Client: What surface does this antibody Fv cover on its target, a biotin/lipoyl-containing protein from Desulfobacterales?

Target sequence: PKAPSAAPKAAVAAPRPVSAVGTGTVAAPIPGLILKINVAVGDTVTAGQTVAIMEAMKMENNLTCAVSGVVQEIRVQKGSEVATGDVIMIIA

Starting design: VH: EVKLVESGGGLVKPGGSLKLSCAASGFTLSDHNMSWIRQTPEKRLEWVATIFAQSSNAYYPDSVKGRFTISKDNARNTLYLQMSSLRSGDTALYYCTRRSKTELAIDVWGQGTTVTVSS VL: DVLMTQTPLSLPVSLGDQASISCRSSQSLVDSDGDNWLEWYLQKPGQSPKLLIYKGSNRFSGVPDRFSGSGSGTDFTLKISRVEAEDLGVYYCFQSFHWPKTFGSGTKLEIK

Folding the sequences together gives this model.
Amino acid sequence: PKAPSAAPKAAVAAPRPVSAVGTGTVAAPIPGLILKINVAVGDTVTAGQTVAIMEAMKMENNLTCAVSGVVQEIRVQKGSEVATGDVIMIIA
Amino acid sequence: EVKLVESGGGLVKPGGSLKLSCAASGFTLSDHNMSWIRQTPEKRLEWVATIFAQSSNAYYPDSVKGRFTISKDNARNTLYLQMSSLRSGDTALYYCTRRSKTELAIDVWGQGTTVTVSS
Amino acid sequence: DVLMTQTPLSLPVSLGDQASISCRSSQSLVDSDGDNWLEWYLQKPGQSPKLLIYKGSNRFSGVPDRFSGSGSGTDFTLKISRVEAEDLGVYYCFQSFHWPKTFGSGTKLEIK
Repeated sequence: PKAPSAAPKAAVAAPRPVSAVGTGTVAAPIPGLILKINVAVGDTVTAGQTVAIMEAMKMENNLTCAVSGVVQEIRVQKGSEVATGDVIMIIA
Repeated sequence: EVKLVESGGGLVKPGGSLKLSCAASGFTLSDHNMSWIRQTPEKRLEWVATIFAQSSNAYYPDSVKGRFTISKDNARNTLYLQMSSLRSGDTALYYCTRRSKTELAIDVWGQGTTVTVSS
Repeated sequence: DVLMTQTPLSLPVSLGDQASISCRSSQSLVDSDGDNWLEWYLQKPGQSPKLLIYKGSNRFSGVPDRFSGSGSGTDFTLKISRVEAEDLGVYYCFQSFHWPKTFGSGTKLEIK
């Protein structure tokens, strides 16, 4: 059977209800510079998956999600500077 | 048309306090990371504070952490630097600066306001 | 903290000369995409610093093409192909990759 997944990637516009505020939040653990965002709004992610990379403390740091779910919002891009606790993305 | 104008500098004794202001015009201050950078009498440039556009959280180098507080008033389009426990090493010309969203570099500097810490 | 070392500290030139300024960083400034988070600023006498070069080699809007930046990682060079009077002042390199962000000590470009 052929996979229709190539067509649905554009269907990331459906918002999820805000029912778990703060659940699955990916936040910067220290100040740094965002180098890469590995996912897009609407992508399904698995707990422990690297969803972004940031430079901090003179090395690249993988930012991982703590929960499985769907990416609801991404608040940063490559070149964004972030402080400790700044929200990178929300997964629900 | 994009402009930053600092004020509030002056002469202060060690241990004293000052609050610097930076009036922004021609752009919305809250859309950009904003920083204070100082130039010492020896002409060295030092970063001293950043306020992040996304969160309004702040970050400081160890040399000023606990003594300086960066803040902003979005309604007045104004950035501030509250300085306390001032030392002679804080004597400098203080610049307000904007990080560009395209170049990701400092594209706007104010003219600076001078702080002199002297007995 | 990343140490930024500029050489020379003073660079006397005649108008029309080529000038070359070196900046070396104690840590790499290149990311995995190949971007160098290194900037050059010029402070003309009596003025605030102004952006010349970003990401190691890109000229900011309005900067004449006689200015060029090159290098990668830890070694960077700013060149001015034909120095004009308006180019005089102090040149600073600046790294924006690692916190705290740090400047070089400056290179004064001056006549004779």

Consultant: It covers a patch of strands and loops, where the target's nonpolar P31, L33, L35, V82 and A83 lie among charged E55, K58, K78, E81 and D86. Binder residues carry VH or VL, and numbering runs sequentially along each chain, with no antibody scheme. All structures and binding outcomes here are computer predictions, not measurements. Each step modifies the baseline, the best design so far.

Client: Is the VL D33S+K101P variant a weaker or stronger partner for the target?

Consultant: Much weaker, the prediction says. In the baseline, VL D33 in CDR-L1 forms a salt bridge with target K78, and VL K101 in CDR-L3 forms another with target E81. The variant has no reliable bound structure. Removing those charges is a plausible cause, though their effects can't be separated.

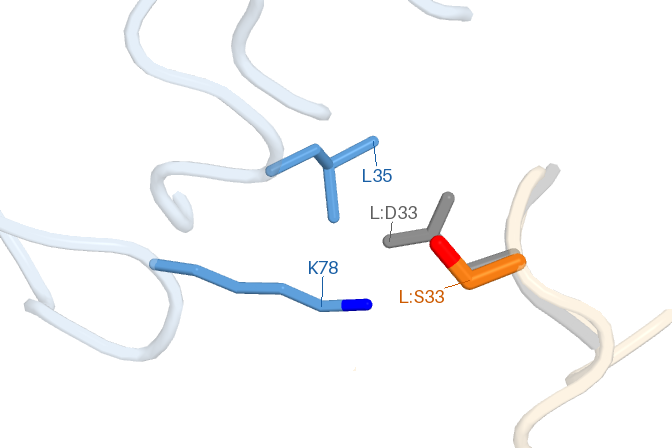
VL D33S is overlaid on the baseline pose near target L35 and K78, with the old side chain gray, the new one orange and target residues blue. In every panel, a dashed line is a polar contact in that particular model; the text goes by what most predictions agree on, which may be fewer bonds.

Client: Does VH N33D+Q54G reduce the binder's affinity?

Consultant: Yes, predicted affinity falls sharply. VH N33 in CDR-H1 hydrogen-bonds to target E81, and VH Q54 in CDR-H2 to the backbone of target V87. The variant can't be placed with confidence. An aspartate facing a glutamate may be repelled, but the glycine could also contribute.

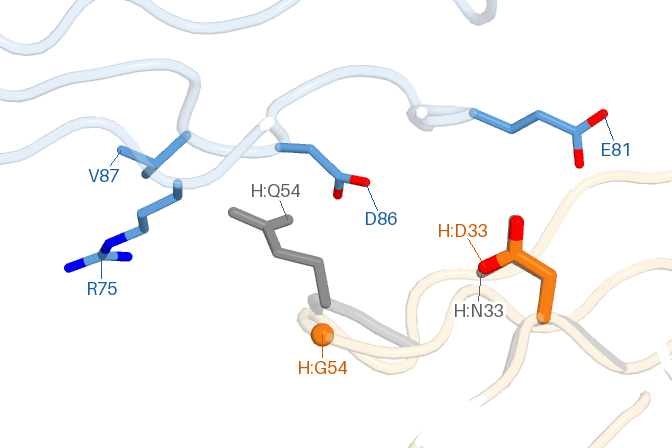
VH N33D+Q54G is overlaid on the baseline pose near target E81, D86 and V87.

Client: How's binding affected by VH F52Y + VL D31E?

Consultant: Very negatively, as modelled. VH F52 in CDR-H2 rests against target E81, V82 and A83, while VL D31 in CDR-L1 pairs with target K78. No dependable pose emerges. Both changes are conservative, so there may be little room for an added hydroxyl, a longer acid, or both.

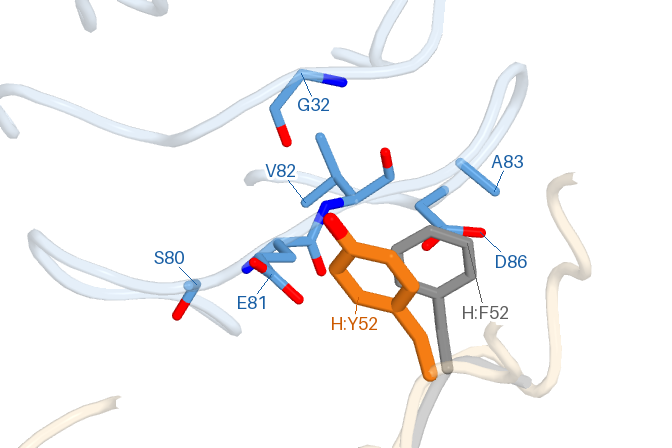
VH F52Y is overlaid on the baseline pose beside target E81, V82 and A83.

Client: Verdict on VH L104K + VL F97V?

Consultant: Predicted to be detrimental. In CDR-H3, the lysine keeps the leucine's contact with target G79 and adds Q77. In CDR-L3, the valine still meets target L33 and E55 but loses the phenylalanine's contact with L35. Despite some gains elsewhere, VH N57 also lets go of target A83 and D86. Reduced nonpolar packing may be part of the cost.

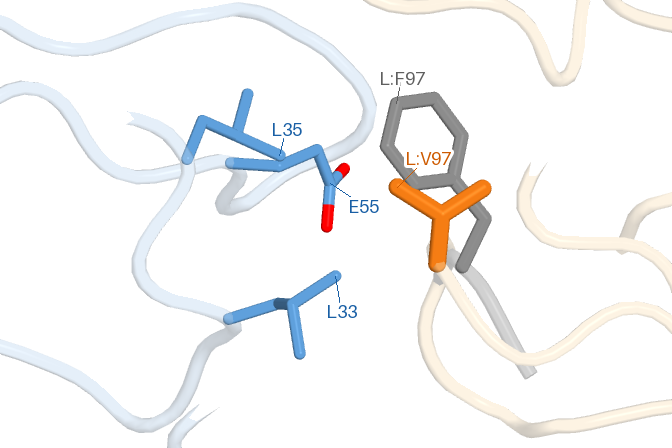
VL F97V is shown with target L33, L35 and E55.

Client: Tell me whether VL D33L affects binding.

Consultant: It seems to: computed binding weakens greatly. Leucine can't reproduce the aspartate's salt bridge to target K78, and the complex becomes uncertain. Because this change stands alone, it shows that the position matters, probably through its negative charge.

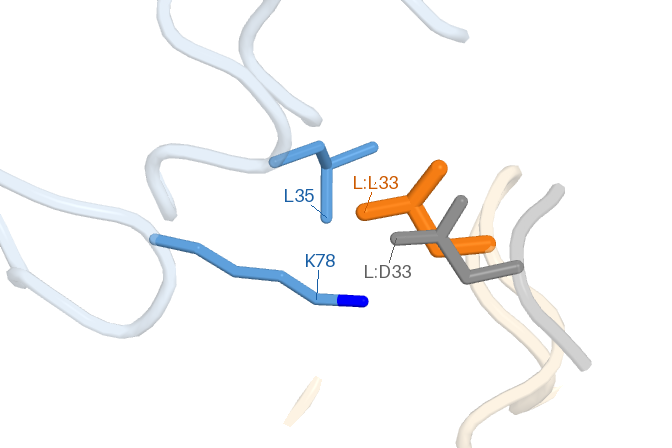
VL D33L is overlaid on the baseline pose near target L35 and K78.

Client: Is VL S32N+W99F a weaker or stronger partner?

Consultant: Weaker, by prediction. VL S32 in CDR-L1 only grazes target E60, whereas asparagine hydrogen-bonds to it. In CDR-L3, phenylalanine keeps the tryptophan's packing against target E81 and adds G32. These apparent gains don't explain the decline.

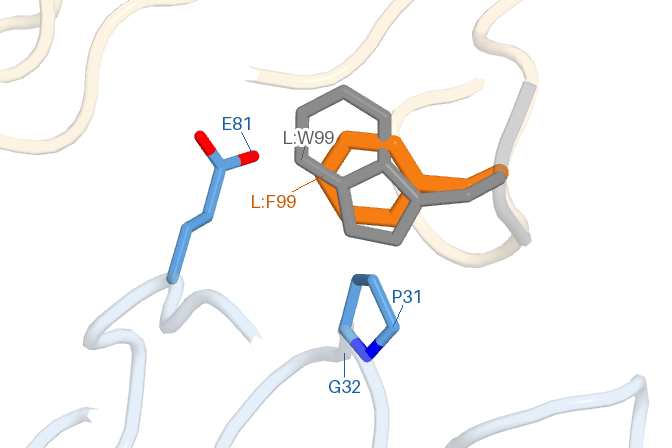
VL W99F is shown with target P31, G32 and E81.

Client: Does VH N57L + VL D33P reduce affinity?

Consultant: Yes, a large drop is predicted. VH N57 in CDR-H2 touches target A83 and hydrogen-bonds to D86, a bond leucine's side chain can't make. Proline removes the VL D33 bridge to target K78 and may distort the loop. With no trustworthy pose, these reasons remain inferences.

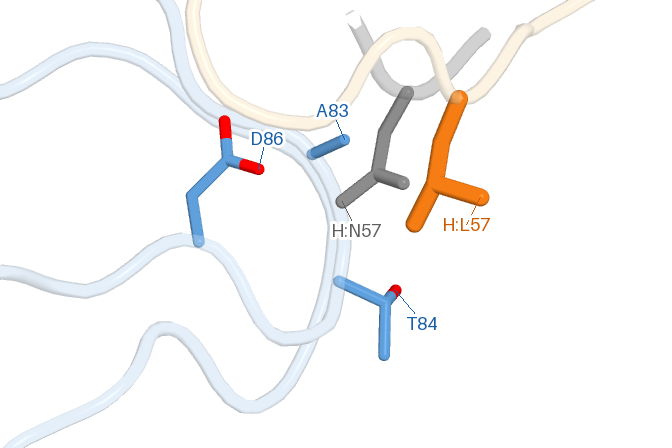
VH N57L is shown with target A83, T84 and D86.

Client: How's binding affected by VH Y59S+R99K?

Consultant: Negatively, by a wide predicted margin. VH Y59 in CDR-H2 lies against target P31. VH R99 in CDR-H3 hydrogen-bonds to the target's G79 backbone, and both packs and forms a salt bridge with its E81. The variant's placement is unresolved. Serine lacks the ring, and lysine keeps the charge without arginine's broad hydrogen-bonding group, so either could hurt.

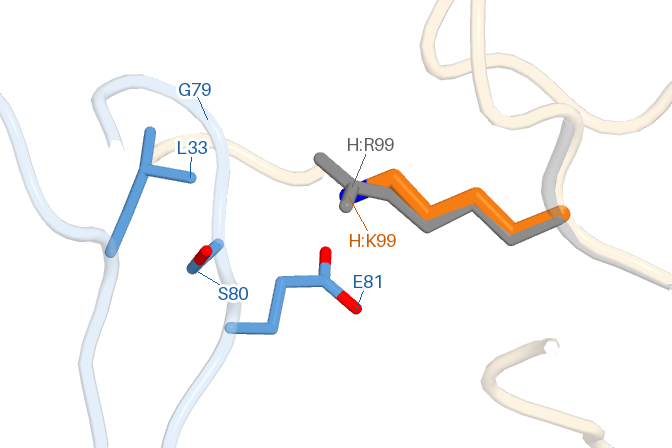
VH R99K is overlaid on the baseline pose near target G79, S80 and E81.

Client: Verdict on VH S55T+N57G?

Consultant: About neutral in the prediction, so the baseline stays. In CDR-H2, threonine preserves the serine's hydrogen bond to target D86 and adds packing there. Glycine gives up the asparagine's bond to that residue and scarcely reaches target A83, while VH N33 gains a bond to the target's E81 backbone. Gains and losses may cancel.

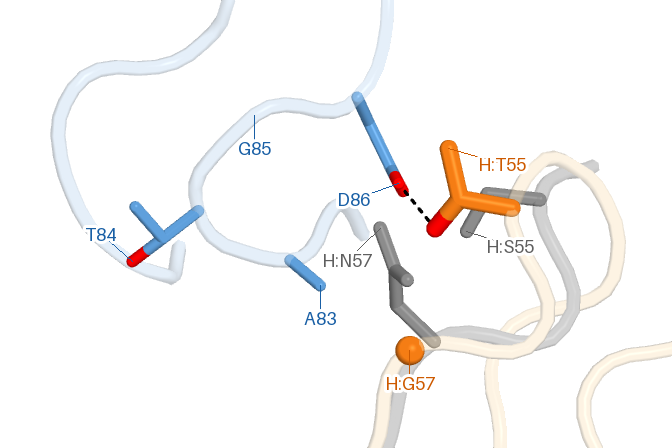
VH S55T+N57G is shown with target A83, T84, G85 and D86.

Client: Tell me whether VL D33R+F97I affects binding.

Consultant: It seems to: modelled binding is far weaker. Arginine puts a positive charge where aspartate pairs with target K78, and isoleucine replaces the ring lying on target L33, L35 and E55. No convincing complex results. Charge repulsion would fit the other losses at VL D33, although it isn't isolated here.

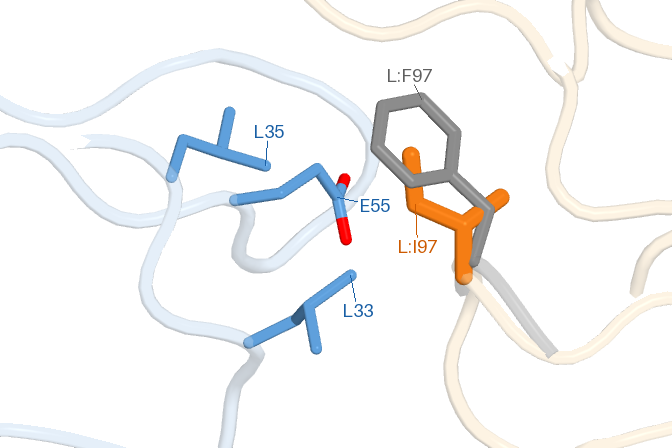
VL F97I is overlaid on the baseline pose beside target L33, L35 and E55.

Client: Is the VH F52P variant a weaker or stronger partner?

Consultant: Stronger, the prediction indicates, and it becomes the baseline. Proline meets target E81, V82 and A83 just as phenylalanine does. Nearby, VH N33 gains packing against target E81, and VH N57 loses it against target A83. The contacts don't settle the reason, but a compact, rigid ring may fit more easily or favor a useful CDR-H2 shape.

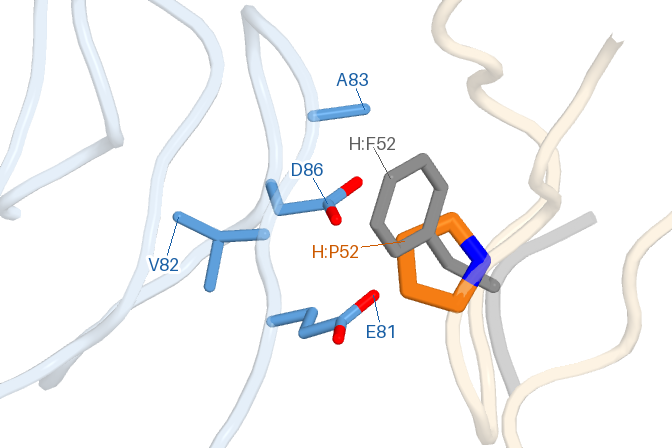
VH F52P is shown with target E81, V82, A83 and D86.

Client: Does VH P52A + VL W99Y reduce affinity?

Consultant: Yes, computed affinity drops steeply. Alanine gives up the proline's packing and merely brushes target E81. Tyrosine trades the tryptophan's packing on target G32 and E81 for hydrogen bonds to E81 and, through its own backbone, target K58. VH Y59 gains contacts, but VH S55 and VH N57 lose bonds to target D86 and T84, respectively. The new polar contacts apparently don't repay what is lost.

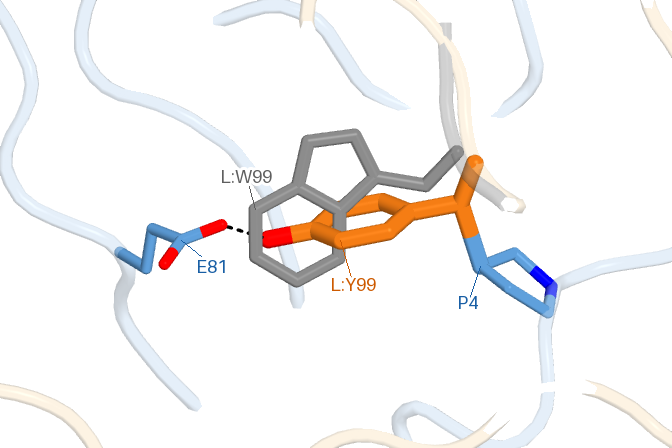
VL W99Y is shown with target P4 and E81, with the previous binder overlaid on the new pose.

Client: How's binding affected by VL F97R?

Consultant: Negatively, as predicted here. Arginine still lies against target E55 and forms salt bridges with E55 and E60, but it abandons the target's L33 and L35. Covering those leucines seems worth more than the added charge pairs, perhaps because charged groups must shed water to meet.

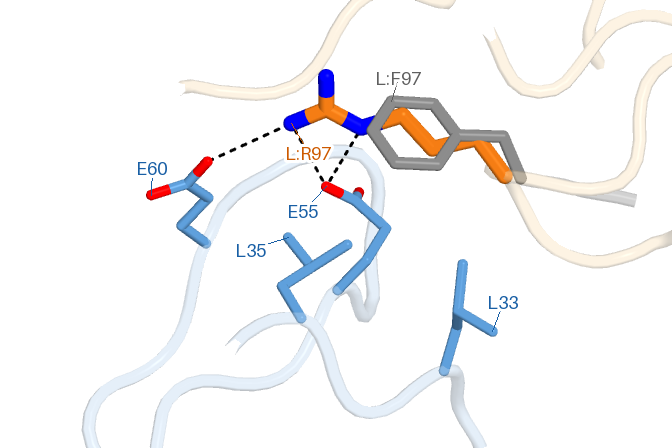
VL F97R is shown with target L33, L35, E55 and E60.

Client: Verdict on VH P52F + VL H98Y?

Consultant: Strongly detrimental, by computation. Restoring phenylalanine keeps contact with target E81, V82 and A83 but undoes the earlier gain. In CDR-L3, tyrosine sits against target E55 and K58 without the histidine's hydrogen bond to E55. VH N57 also loses its bond to target D86. The drop looks larger than the reversal alone would give, suggesting that VL H98Y adds a cost.

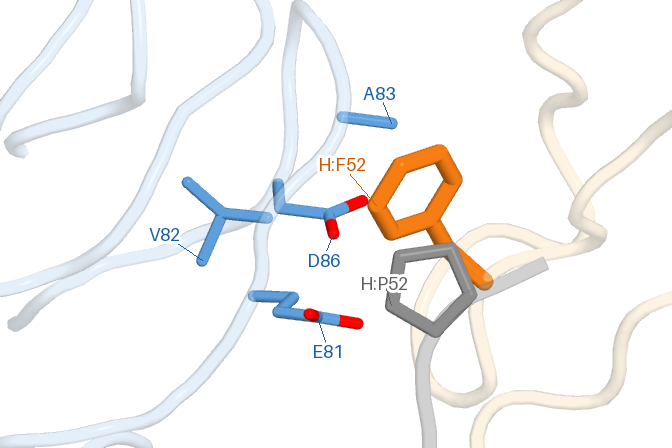
VH P52F is shown with target E81, V82, A83 and D86.

Client: Tell me whether VH N33H + VL S96K affects binding.

Consultant: It appears to: predicted binding weakens. Histidine still packs against target E81, but bonds to its backbone in place of its side chain. At VL 96 in CDR-L3, lysine, like serine, hardly reaches target L33 and E81. VH L104 loses target G79, while VL W37 gains target K78. The bulkier histidine or the unpaired charge could be responsible.

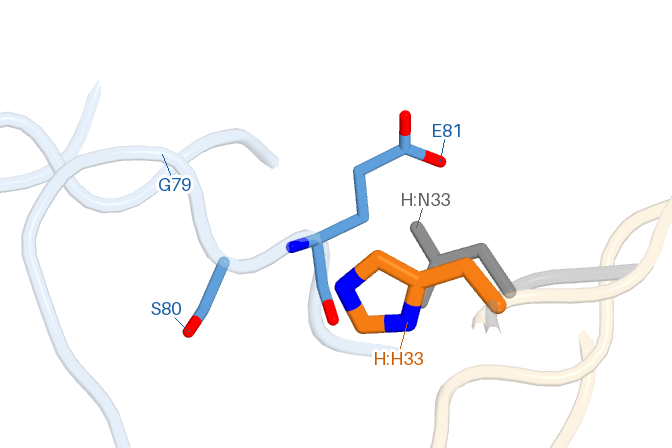
VH N33H is shown with target G79, S80 and E81.

Client: Is VH N57W+A58V a weaker or stronger partner?

Consultant: Far weaker, as modelled. In the baseline, VH N57 hydrogen-bonds to target D86 and the T84 backbone, and neighboring VH A58 only skims target A83. The variant finds no credible placement. Tryptophan may be too large for this polar spot, though the valine's share is unknown.

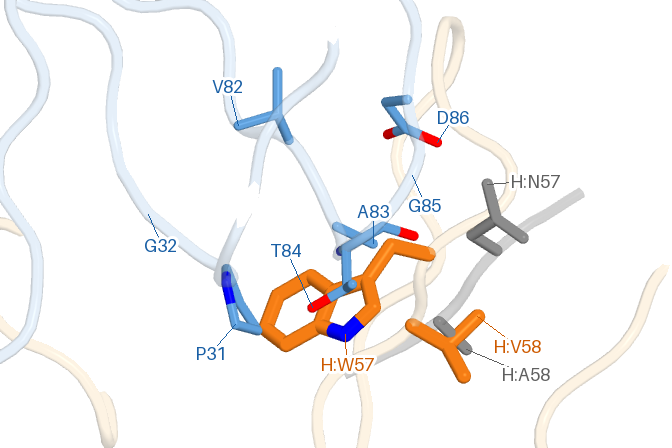
VH N57W+A58V is overlaid on the baseline pose near target A83, T84 and D86.

Client: Does VH Q54G + VL W99F reduce affinity?

Consultant: No, predicted affinity increases, and both changes join VH F52P in the baseline. Neither glutamine nor glycine at VH 54 holds a lasting target contact here. Phenylalanine keeps the tryptophan's packing on target G32 and E81 and adds P31. The smaller ring may seat better, or glycine may relax CDR-H2. Each change also appears in an earlier losing pair, so context seems to matter and neither earns sole credit.

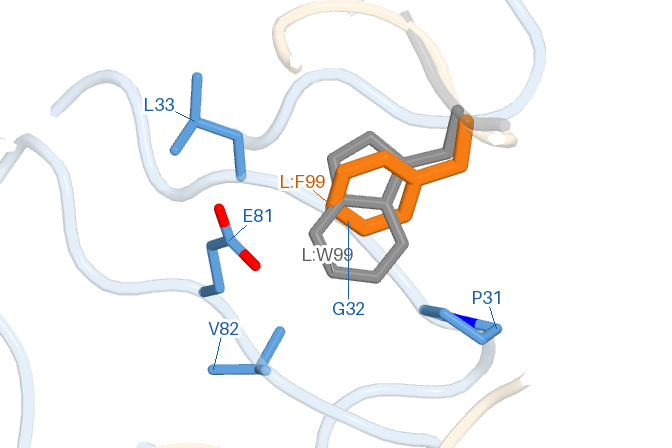
VL W99F is shown with target P31, G32, L33, E81 and V82.

Client: How's binding affected by VH N33S+Y59F?

Consultant: Positively, in the prediction, so both are carried forward. Serine keeps the asparagine's hydrogen bond to target E81 without its packing. Phenylalanine stays on target P31 and A83 but lacks the bond to E81 that tyrosine makes in the current baseline. Lost contacts don't explain a gain, though the polar groups around that glutamate may be less crowded.

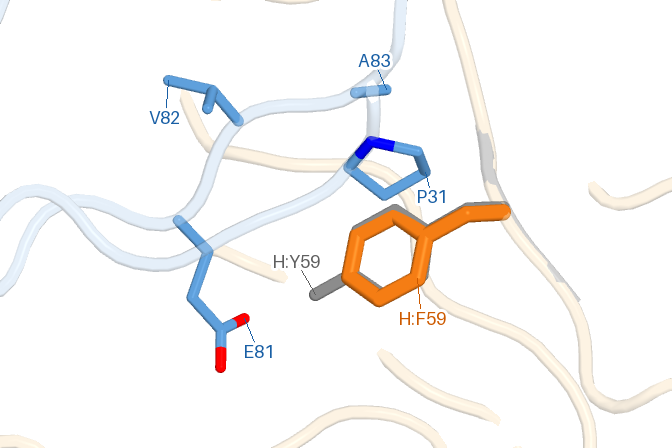
VH Y59F is shown with target P31, E81, V82 and A83.

Client: Which design comes out best overall?

Consultant: The one carrying VH N33S+F52P+Q54G+Y59F and VL W99F. Its predicted binding is far better than the starting design's, and its interface is modelled with confidence.

Final design: VH: EVKLVESGGGLVKPGGSLKLSCAASGFTLSDHSMSWIRQTPEKRLEWVATIPAGSSNAFYPDSVKGRFTISKDNARNTLYLQMSSLRSGDTALYYCTRRSKTELAIDVWGQGTTVTVSS VL: DVLMTQTPLSLPVSLGDQASISCRSSQSLVDSDGDNWLEWYLQKPGQSPKLLIYKGSNRFSGVPDRFSGSGSGTDFTLKISRVEAEDLGVYYCFQSFHFPKTFGSGTKLEIK

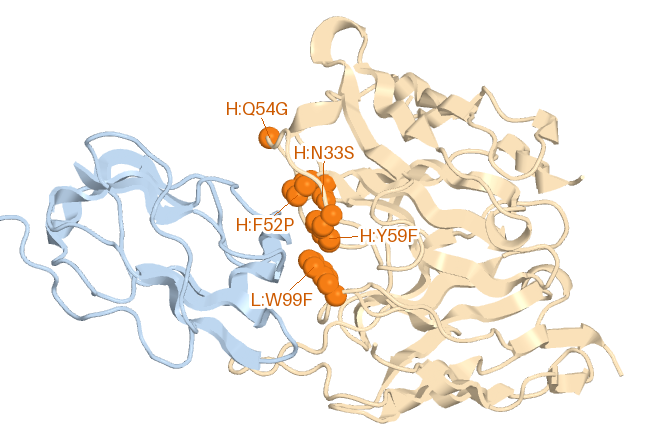
The final complex shows the target in pale blue and the binder in pale orange, with side chains that differ from the start as orange spheres.

Client: So what does this target want from a binder?

Consultant: The predictions favor matching its charges. Target K78 is met by acidic VL D31, D33 and D35, with the clearest evidence for VL D33. Target E81 is met by basic VH R99 and VL K101, plus a small hydrogen-bonding residue at VH 33.

Around those, they favor snug nonpolar rings: proline at VH 52 against target E81 to A83, phenylalanines at VH 59 and VL 99 by target P31, and VL F97 over target L33. Polar VL H98 bonds to target E55, and VH S55 and N57 bond to target D86, although that pair tolerates threonine and glycine together.

They argue against removing the VL D33 charge or trading the VL F97 ring for salt bridges. Less certainly, since the evidence comes from paired changes, they discourage an acid or histidine at VH 33, bulky nonpolar residues at VH 57, and replacing VH R99, VL H98 or VL K101.